# Substitution analysis of a nanobody against *Sporolactobacillus* acetolactate synthase

Target sequence: MKRTVHALVSGEDSALFRVTAVFSRQKLNIASLTFKRSGGTNGTSDMKIVTDVENERQARQLIGQLNKLVDVISAADISELPDCDKEKECVAPEINPGC

Starting nanobody (VHH) sequence: QVQLVESGGGLVQAGDSLRVSCAGSGFTFSKVDMGWFRQAPGKEREFVASIDSDGSTNYADSVRGRFTISRDNAESMMYLQMNSLKPEDTAVYYCAAGYYGYKYYDTPIQYRYWGQGTQVTVSS

Here is the predicted structure of the unmutated complex.
Amino acid sequence: MKRTVHALVSGEDSALFRVTAVFSRQKLNIASLTFKRSGGTNGTSDMKIVTDVENERQARQLIGQLNKLVDVISAADISELPDCDKEKECVAPEINPGC
Amino acid sequence: QVQLVESGGGLVQAGDSLRVSCAGSGFTFSKVDMGWFRQAPGKEREFVASIDSDGSTNYADSVRGRFTISRDNAESMMYLQMNSLKPEDTAVYYCAAGYYGYKYYDTPIQYRYWGQGTQVTVSS
Repeated sequence: MKRTVHALVSGEDSALFRVTAVFSRQKLNIASLTFKRSGGTNGTSDMKIVTDVENERQARQLIGQLNKLVDVISAADISELPDCDKEKECVAPEINPGC
Repeated sequence: QVQLVESGGGLVQAGDSLRVSCAGSGFTFSKVDMGWFRQAPGKEREFVASIDSDGSTNYADSVRGRFTISRDNAESMMYLQMNSLKPEDTAVYYCAAGYYGYKYYDTPIQYRYWGQGTQVTVSS
């Protein structure tokens, strides 16, 4: 089953290497990988990785191992909440609504 | 479509207790991390409490020891038990659902879906 993982990372080359090494050690394929520098000067980057897992336990174990890496600020499985990566309706509610 | 609906808000007196609830639909409740945030008029939204899909909880310092977050995955419900309420707890309380795994549970950007909120008013 296909899962999309997001990781907010510090560093660049070390983060790419350490994150992809977790996938290799668990024998998980990388169907796609996007690495994009977060704007500004804070030295963070966003990684999105599509992989195939056998079951939910493997997906949770992957997220747990990613979150243990020193270069990973935070990581999550972003597959479960549908349409979030396409839709403005996934944003927080208006704080100052006209209603 | 993902939907979160809060309920249980109301007007209470200082020192009273109140429980607010959040019903989730359109996703597998046990697979997501959940949180409560609140916002008073003219103030920024603030973190109240979170509960991840494994049951681990976190609380803002201002509510620790008074509020208890819980979840019932079988009923797709999250609860916030608020004890010893104070006038400064007056706010609209928002339920939030986020992806499994993020460690920044107190940051609104980590949550993708939000309810419309329920008003809690604590009079002195």

The target is acetolactate synthase from *Sporolactobacillus*, or possibly one domain of it. Both chains are numbered sequentially, so nanobody positions do not follow an antibody scheme.

The site combines a strand running from Ile73 to Asp77, a helix bearing Glu56, Arg60, Ile63 and Asn67, and a loop presenting Ile78, Glu80, Leu81 and Cys84. In the starting complex, the binder's CDR3 pairs with the strand through backbone hydrogen bonds and reaches both helix and loop. CDR1 also spans helix and loop, while CDR2 meets target Arg60.

All structures and effects described here come from computation, and none from experiment. Each variant is made from and compared with the incumbent, the best design up to that point.

## 1. Arg112Tyr

Binder Arg112, in CDR3, rests against target Leu81. Replacing it with tyrosine is predicted to destabilize the complex, and the starting design is kept. The variant cannot be placed reliably on the target, so there are no new contacts to interpret. A rigid ring may fit these surroundings less readily than a flexible arginine.

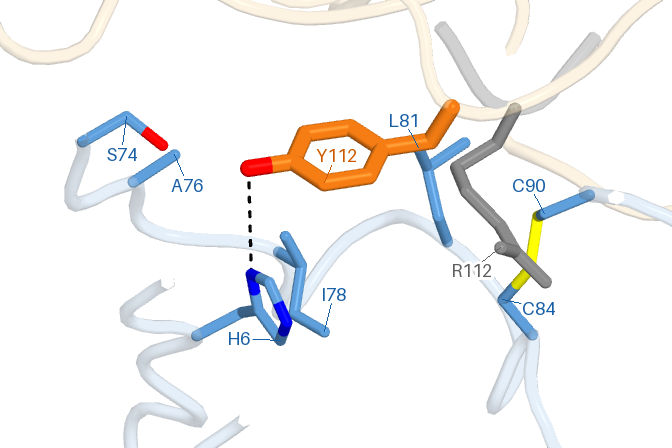
Arg112Tyr, with the old side chain in gray, the new one in orange, and target residues including Ile78, Leu81 and Cys84 in blue. Here and below, any dashes link polar atoms that lie close in one sampled model; the text follows the consensus of the predictions, so the two can differ.

## 2. Ile109Lys

This substitution puts a positive charge at CDR3 position 109, where isoleucine has no persistent contact with the target. Predicted affinity increases, and the variant becomes the incumbent. The lysine only grazes target Pro97, which is too little to explain the gain.

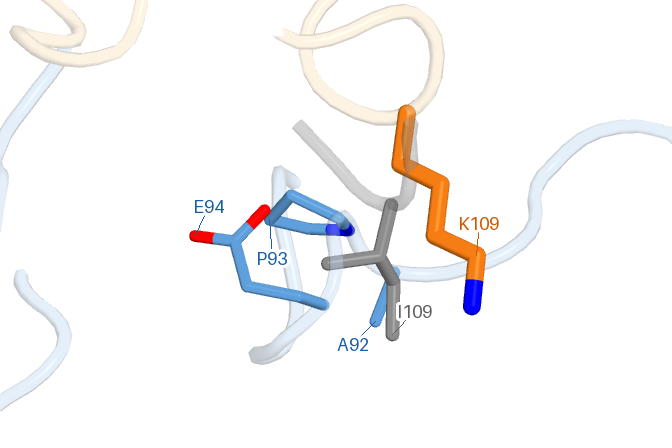
Ile109Lys, shown with target Ala92, Pro93 and Glu94.

## 3. Lys31Arg

In CDR1, Lys31 lies against target Glu56 and Glu80, near the like charge of target Arg3. Arginine here is expected to help, and it is carried forward. It keeps the same neighbors and forms salt bridges with both glutamates. Its broad guanidinium group probably spans the two carboxylates better than a lysine amine can.

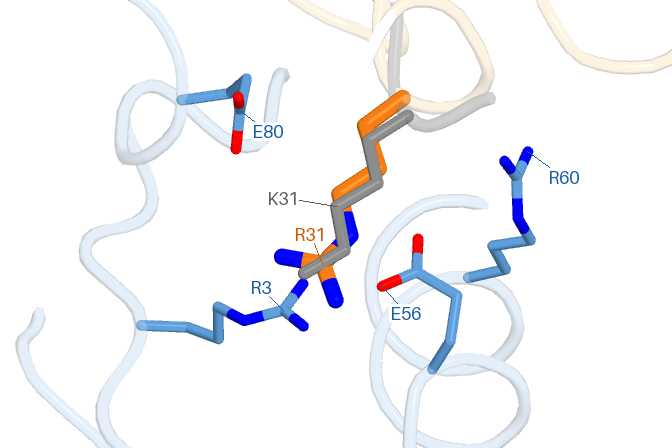
Lys31Arg among target Arg3, Glu56, Arg60 and Glu80.

## 4. Tyr99Pro

Proline replaces a CDR3 tyrosine that contacts target Asp77, Ile78 and Leu81. The variant is predicted to bind better and takes over as incumbent. Pro99 retains only the contact with Ile78, while binder framework Tyr94 now meets target Pro93. Since position 99 itself touches less, the benefit may come from proline restraining the backbone just before the segment that pairs with the target strand.

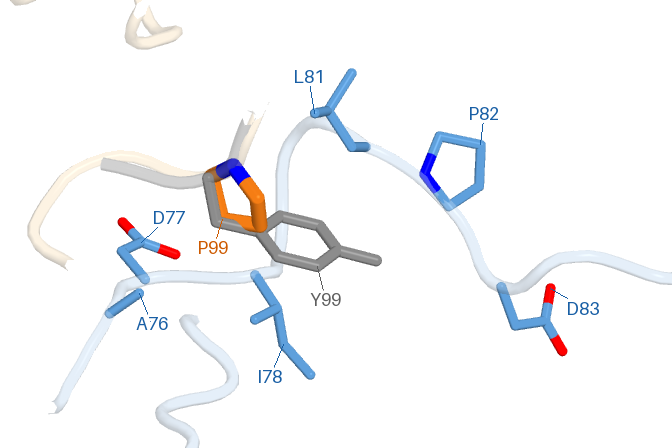
Tyr99Pro beside target Asp77, Ile78 and Leu81.

## 5. Phe27Thr

The ring of CDR1 Phe27 sits against target Glu80 and Leu81. With threonine in its place, predicted affinity decreases sharply, so phenylalanine stays. Thr27 scarcely reaches either residue, and binder Val32 loses its contact with Glu80. The large ring appears both to cover the target loop and to support the surrounding CDR1 arrangement.

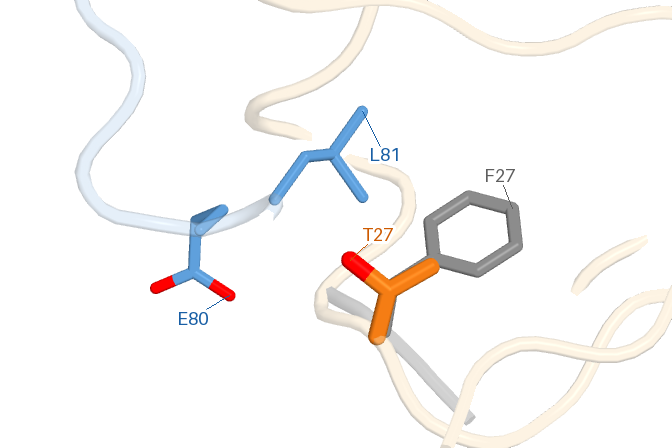
Phe27Thr with target Glu80 and Leu81.

## 6. Tyr113Glu

Binder Tyr113, at the end of CDR3, contacts target Leu81 and Cys90 and hydrogen-bonds to the backbone of Pro82. Glutamate is predicted to be very harmful and is not retained. It makes only a glancing contact with Leu81. Elsewhere, binder Val2 comes against that leucine, and binder Lys103 loses a hydrogen bond to the backbone of target Val72. A carboxylate is probably a poor substitute for a ring beside a hydrophobic residue in an acidic loop.

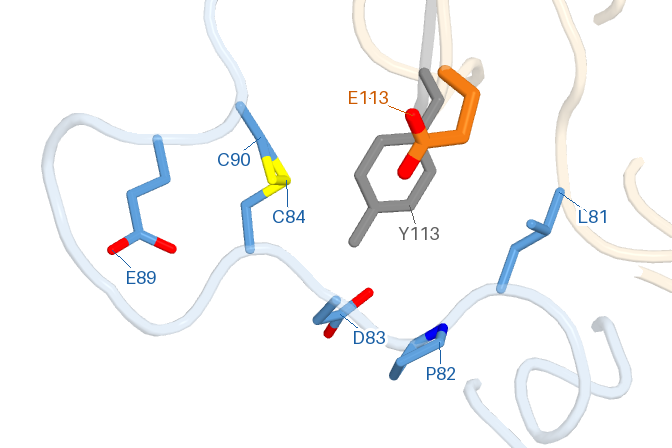
Tyr113Glu near target Leu81, Pro82, Asp83 and Cys90.

## 7. Thr28His/Val32Arg

Two CDR1 residues change together. Thr28 lies against target Glu80 and hydrogen-bonds to it through both backbone and side chain, while Val32 contacts target Glu80 and Leu81. The pair is expected to hurt badly, and the incumbent stands. No dependable binding geometry emerges. Loss of the threonine hydroxyl or crowding by arginine could be responsible, but their effects cannot be separated.

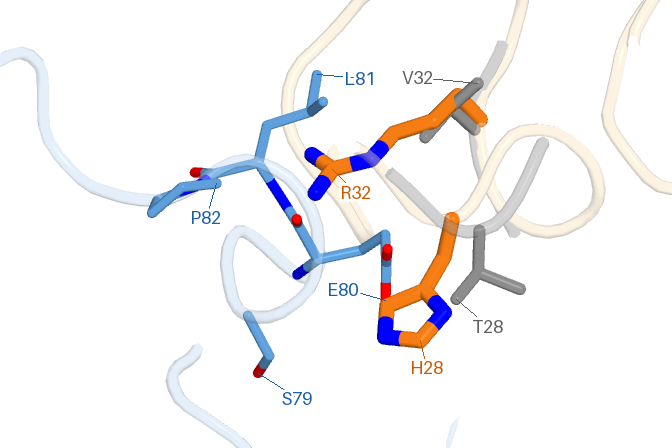
Thr28His/Val32Arg overlaid on the incumbent's pose, with target Ser79, Glu80, Leu81 and Pro82.

## 8. Pro99Tyr/Lys109Ala

In CDR3, tyrosine returns in place of Pro99, which touches target Ile78, and alanine replaces Lys109, which has no lasting target contact. This variant is predicted to bind worse and is set aside. Tyr99 contacts target Ile78 and Leu81, and binder Val2 meets target Pro82, but binder Phe27 loses its packing against target Glu80. The result agrees with the earlier gains at both positions without showing which matters more.

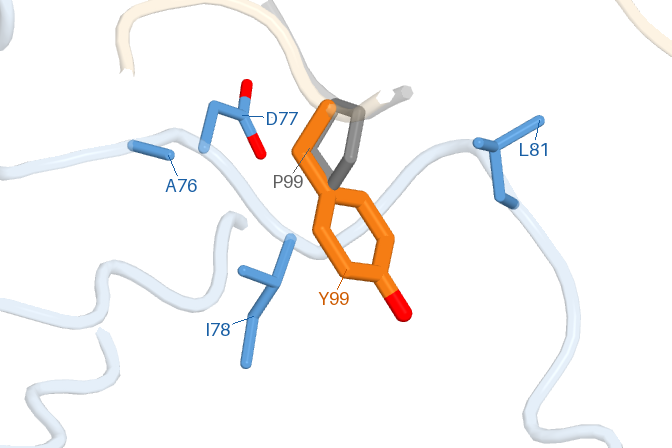
Pro99Tyr alongside target Ala76, Asp77, Ile78 and Leu81.

## 9. Thr107Ser/Arg112Tyr

Of these two CDR3 residues, Thr107 has no regular partner on the target, and Arg112 now only brushes target Ile78, Leu81 and Cys90. Together the substitutions are predicted to stabilize the complex, and both enter the incumbent.

Ser107 also lacks a partner, whereas Tyr112 settles against target Ile78, Leu81 and Cys84. In the binder framework, Arg45 gains a salt bridge with target Glu94, and Tyr94 leaves target Pro93. The contrast with variant 1 suggests that context matters: binder Tyr99 originally covered these same three residues, and proline may have freed them for another ring. A contribution from Ser107 cannot be excluded.

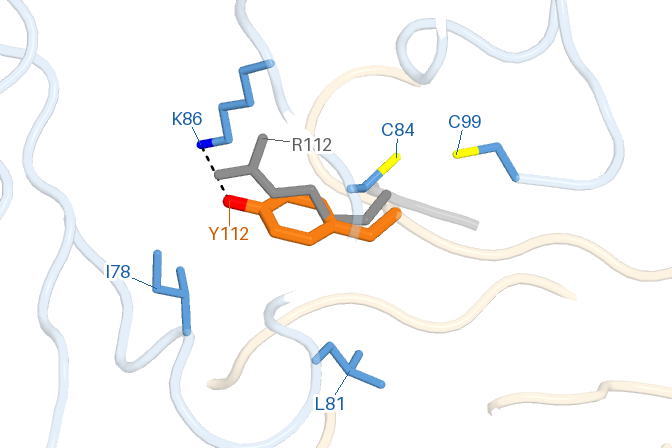
Arg112Tyr with target Ile78, Leu81, Cys84, Lys86 and Cys99.

## 10. Asp106Asn

Asparagine removes the charge of CDR3 Asp106, which makes no consistent contact with the target. Predicted affinity is essentially unchanged, and the incumbent is kept. Asn106 likewise finds no partner. The salt bridges from binder Arg31 to target Glu80 and from binder Arg45 to target Glu94 disappear, suggesting that neither is indispensable.

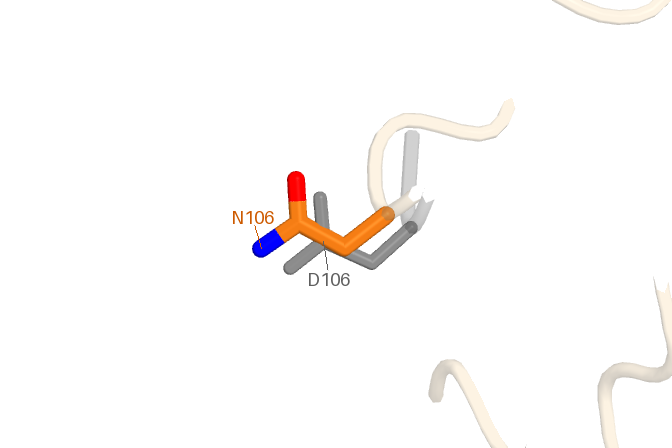
Asp106Asn, with no target residue near enough to be drawn.

## 11. Gly101Ser/Tyr112Ala

Within CDR3, the backbone of Gly101 hydrogen-bonds to target Asn67, and Tyr112 covers target Ile78, Leu81 and Cys84. The double substitution is predicted to destabilize the complex severely and is discarded. Its placement on the target is uncertain. Serine may crowd the space between helix and strand, and alanine would leave the hydrophobic patch largely uncovered, but either or both could be at fault.

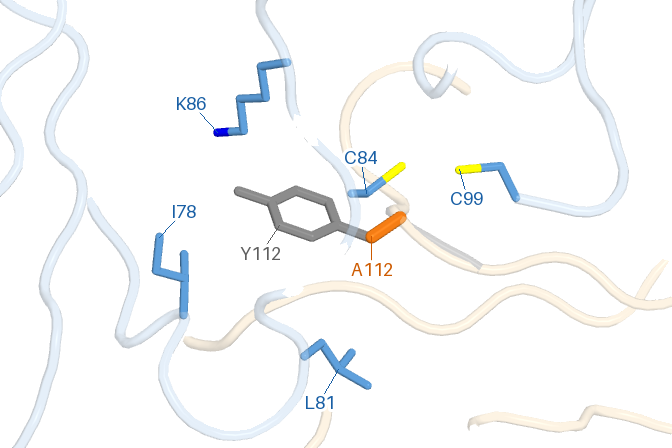
Tyr112Ala superposed on the incumbent's pose, near target Ile78, Leu81 and Cys84.

## 12. Thr28Lys/Pro99Trp

Lysine replaces CDR1 Thr28, a hydrogen-bond partner of target Glu80, and tryptophan replaces CDR3 Pro99, next to target Ile78. The variant is predicted to bind far worse, and neither change is kept. No trustworthy pose is found. Lysine complements the glutamate in charge but may not reproduce threonine's short-range bonding, while tryptophan may crowd binder Tyr112. The individual effects remain unresolved.

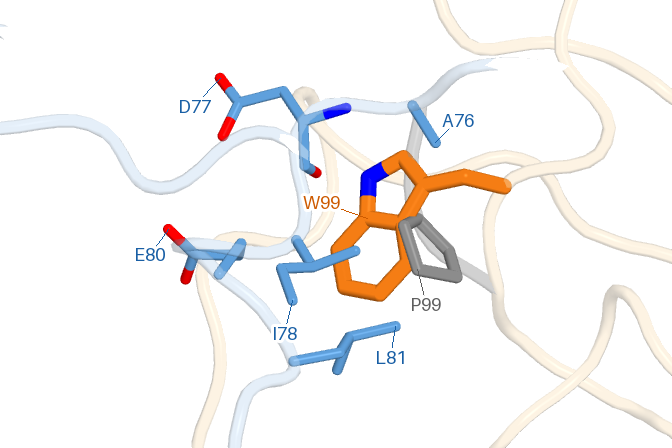
Pro99Trp laid onto the incumbent's pose, with target Asp77, Ile78, Glu80 and Leu81.

## 13. Gly101Arg

Binder Gly101, whose backbone bonds to target Asn67, here becomes arginine with no accompanying change. A large decrease in predicted affinity follows, and glycine remains. The variant has no well-defined pose. Plausibly, a long side chain cannot fit between binder Tyr100 and Tyr102 without disturbing their pairing with the target strand.

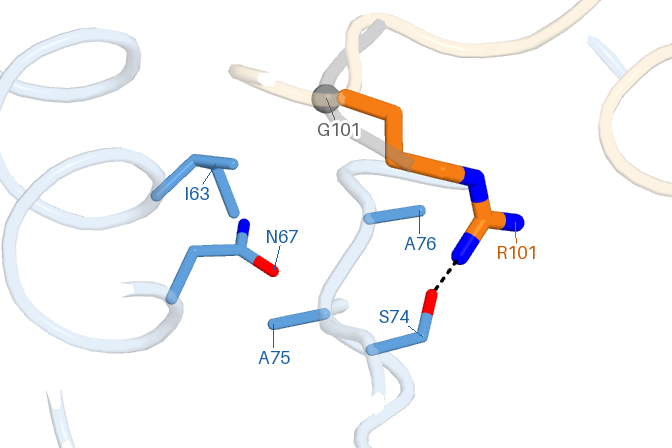
Gly101Arg amid target Ile63, Asn67, Ser74, Ala75 and Ala76.

## 14. Ser53Glu

In CDR2, Ser53 hydrogen-bonds to target Arg60. Glutamate at this position is expected to hurt, so serine is retained. Glu53 lies against Arg60 and forms a salt bridge with it, and binder Arg45 and Trp114 gain contacts with target Ile95. However, the new carboxylate also approaches target Glu56. That repulsion may outweigh the added bridge, particularly as binder Asp54 already pairs with Arg60.

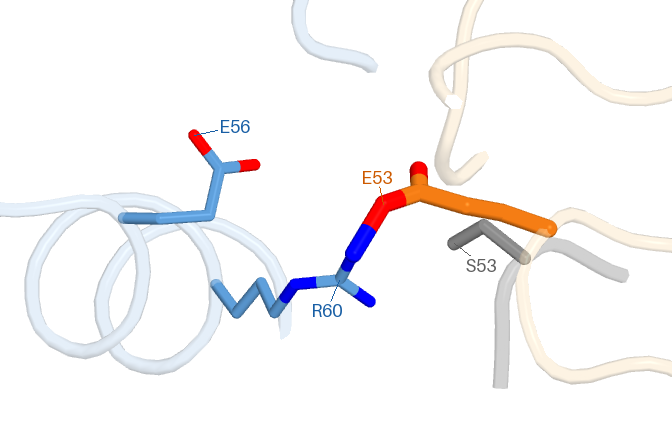
Ser53Glu with target Glu56 and Arg60.

## 15. Gln110Ser

Serine shortens CDR3 Gln110, which only skims target Ser74. The substitution is predicted to be harmless but offers no clear gain, leaving the incumbent in place. Ser110 has no stable target contact. Binder Pro99 adds a contact with target Ala76, and binder Arg45 loses its bridge to target Glu94. The glutamine side chain seems to contribute little.

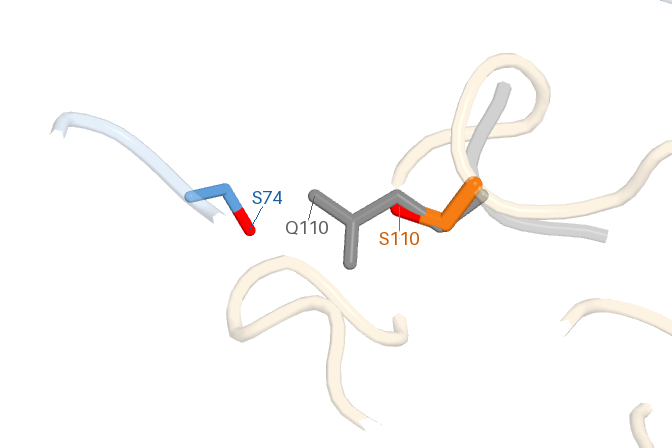
Gln110Ser, shown with target Ser74.

## 16. Pro99Tyr

Binder Pro99, against target Ile78, reverts to tyrosine, this time alone and in a design carrying Ser107 and Tyr112. The reversion is predicted to be highly harmful, and proline stays. As in variant 1, which also has tyrosine at both 99 and 112, no reliable pose results. The two rings may compete for target Ile78 and Leu81, adding to any cost of losing proline's rigidity.

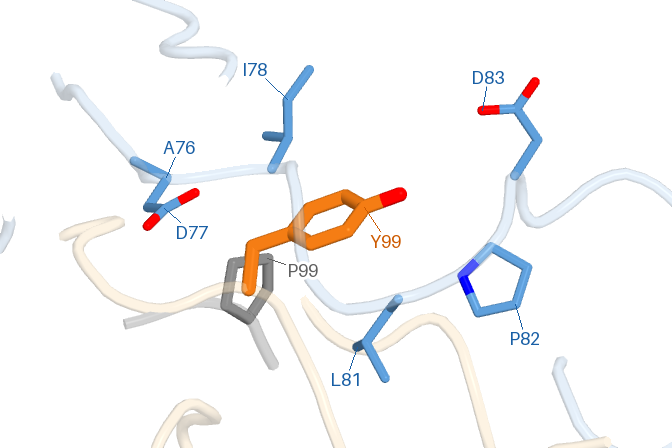
Pro99Tyr near target Ala76, Asp77, Ile78 and Leu81.

## 17. Val32Lys/Tyr112Met

CDR1 Val32 contacts target Glu80 and Leu81, and CDR3 Tyr112 contacts target Ile78, Leu81 and Cys84. With lysine and methionine in their places, predicted affinity decreases steeply, and the incumbent is unchanged. The binding geometry is too uncertain to read. A charge beside Leu81 and the loss of a flat aromatic surface are both plausible causes, although neither is isolated.

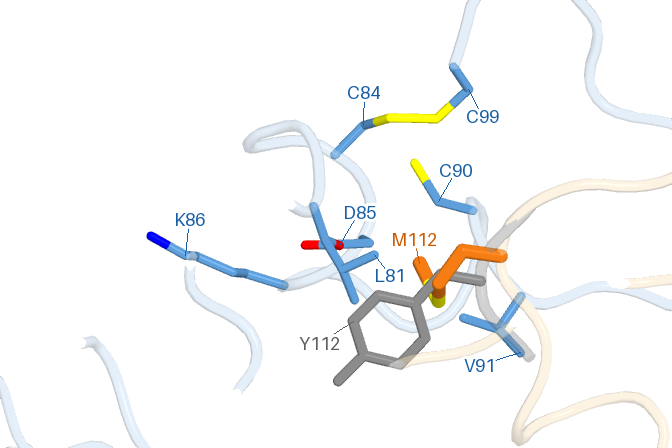
Tyr112Met with target residues including Leu81, Cys84 and Cys90.

## 18. Tyr102Asn

CDR3 Tyr102 hydrogen-bonds to target His6, lies across His6, Ser74, Ala75 and Ala76, and pairs backbone to backbone with Ala75. Asparagine is predicted to destabilize the complex greatly and is rejected. The variant cannot be positioned with confidence. Asparagine could in principle make the same backbone bond, so the loss probably reflects the missing ring and its hydroxyl.

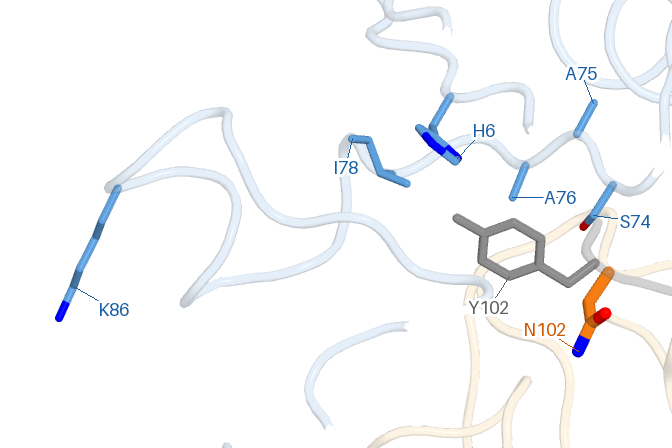
Tyr102Asn beside target His6, Ser74, Ala75 and Ala76.

## The resulting design

The best design is variant 9, which carries Lys31Arg/Tyr99Pro/Thr107Ser/Ile109Lys/Arg112Tyr. It is predicted to bind far better than the starting nanobody, and its interface is modelled with confidence.

Final sequence: QVQLVESGGGLVQAGDSLRVSCAGSGFTFSRVDMGWFRQAPGKEREFVASIDSDGSTNYADSVRGRFTISRDNAESMMYLQMNSLKPEDTAVYYCAAGPYGYKYYDSPKQYYYWGQGTQVTVSS

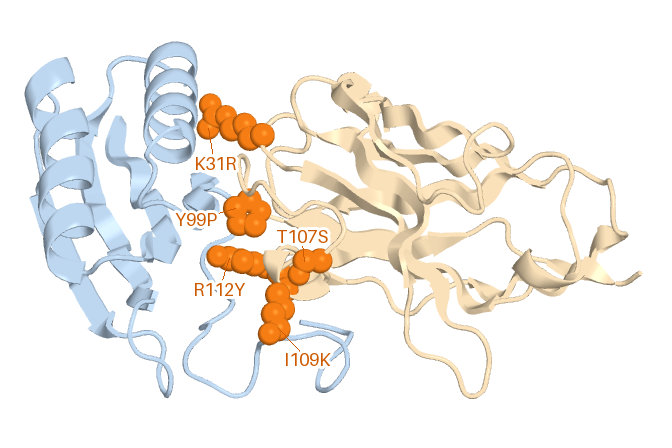
The whole final complex, with the target in pale blue, the binder in pale orange, and side chains that differ from the start as orange spheres.

## What the target asks of a binder

The predictions favor a CDR3 that pairs with the target strand, with the backbones of binder Tyr100 and Tyr102 bonded to target Asp77 and Ala75. Glycine is preferred at binder position 101 and tyrosine at 102, preceded by proline at 99.

They also favor hydrophobic cover around target Leu81, supplied by aromatic rings at binder positions 27, 112 and 113 and a compact valine at 32. Tyr112 is favored only in the design that also has Pro99 and Ser107. Among polar contacts, binder Arg31 suits target Glu56 and Glu80, binder Thr28 bonds to Glu80, and a neutral Ser53 beside binder Asp54 suits target Arg60. The evidence for Thr28 and Val32 comes only from paired substitutions, and Tyr100 and Asp54 are untested. Binder Lys109 is favored for reasons the contacts do not reveal, while positions 106 and 110 tolerate the mild changes tried.

The predictions argue against replacing the binder's rings at 27, 102 or 113 with smaller polar or charged residues, adding bulk at 101, or placing large rings at both 99 and 112. They also disfavor an acid at 53, where a salt bridge to target Arg60 brings a like charge close to target Glu56.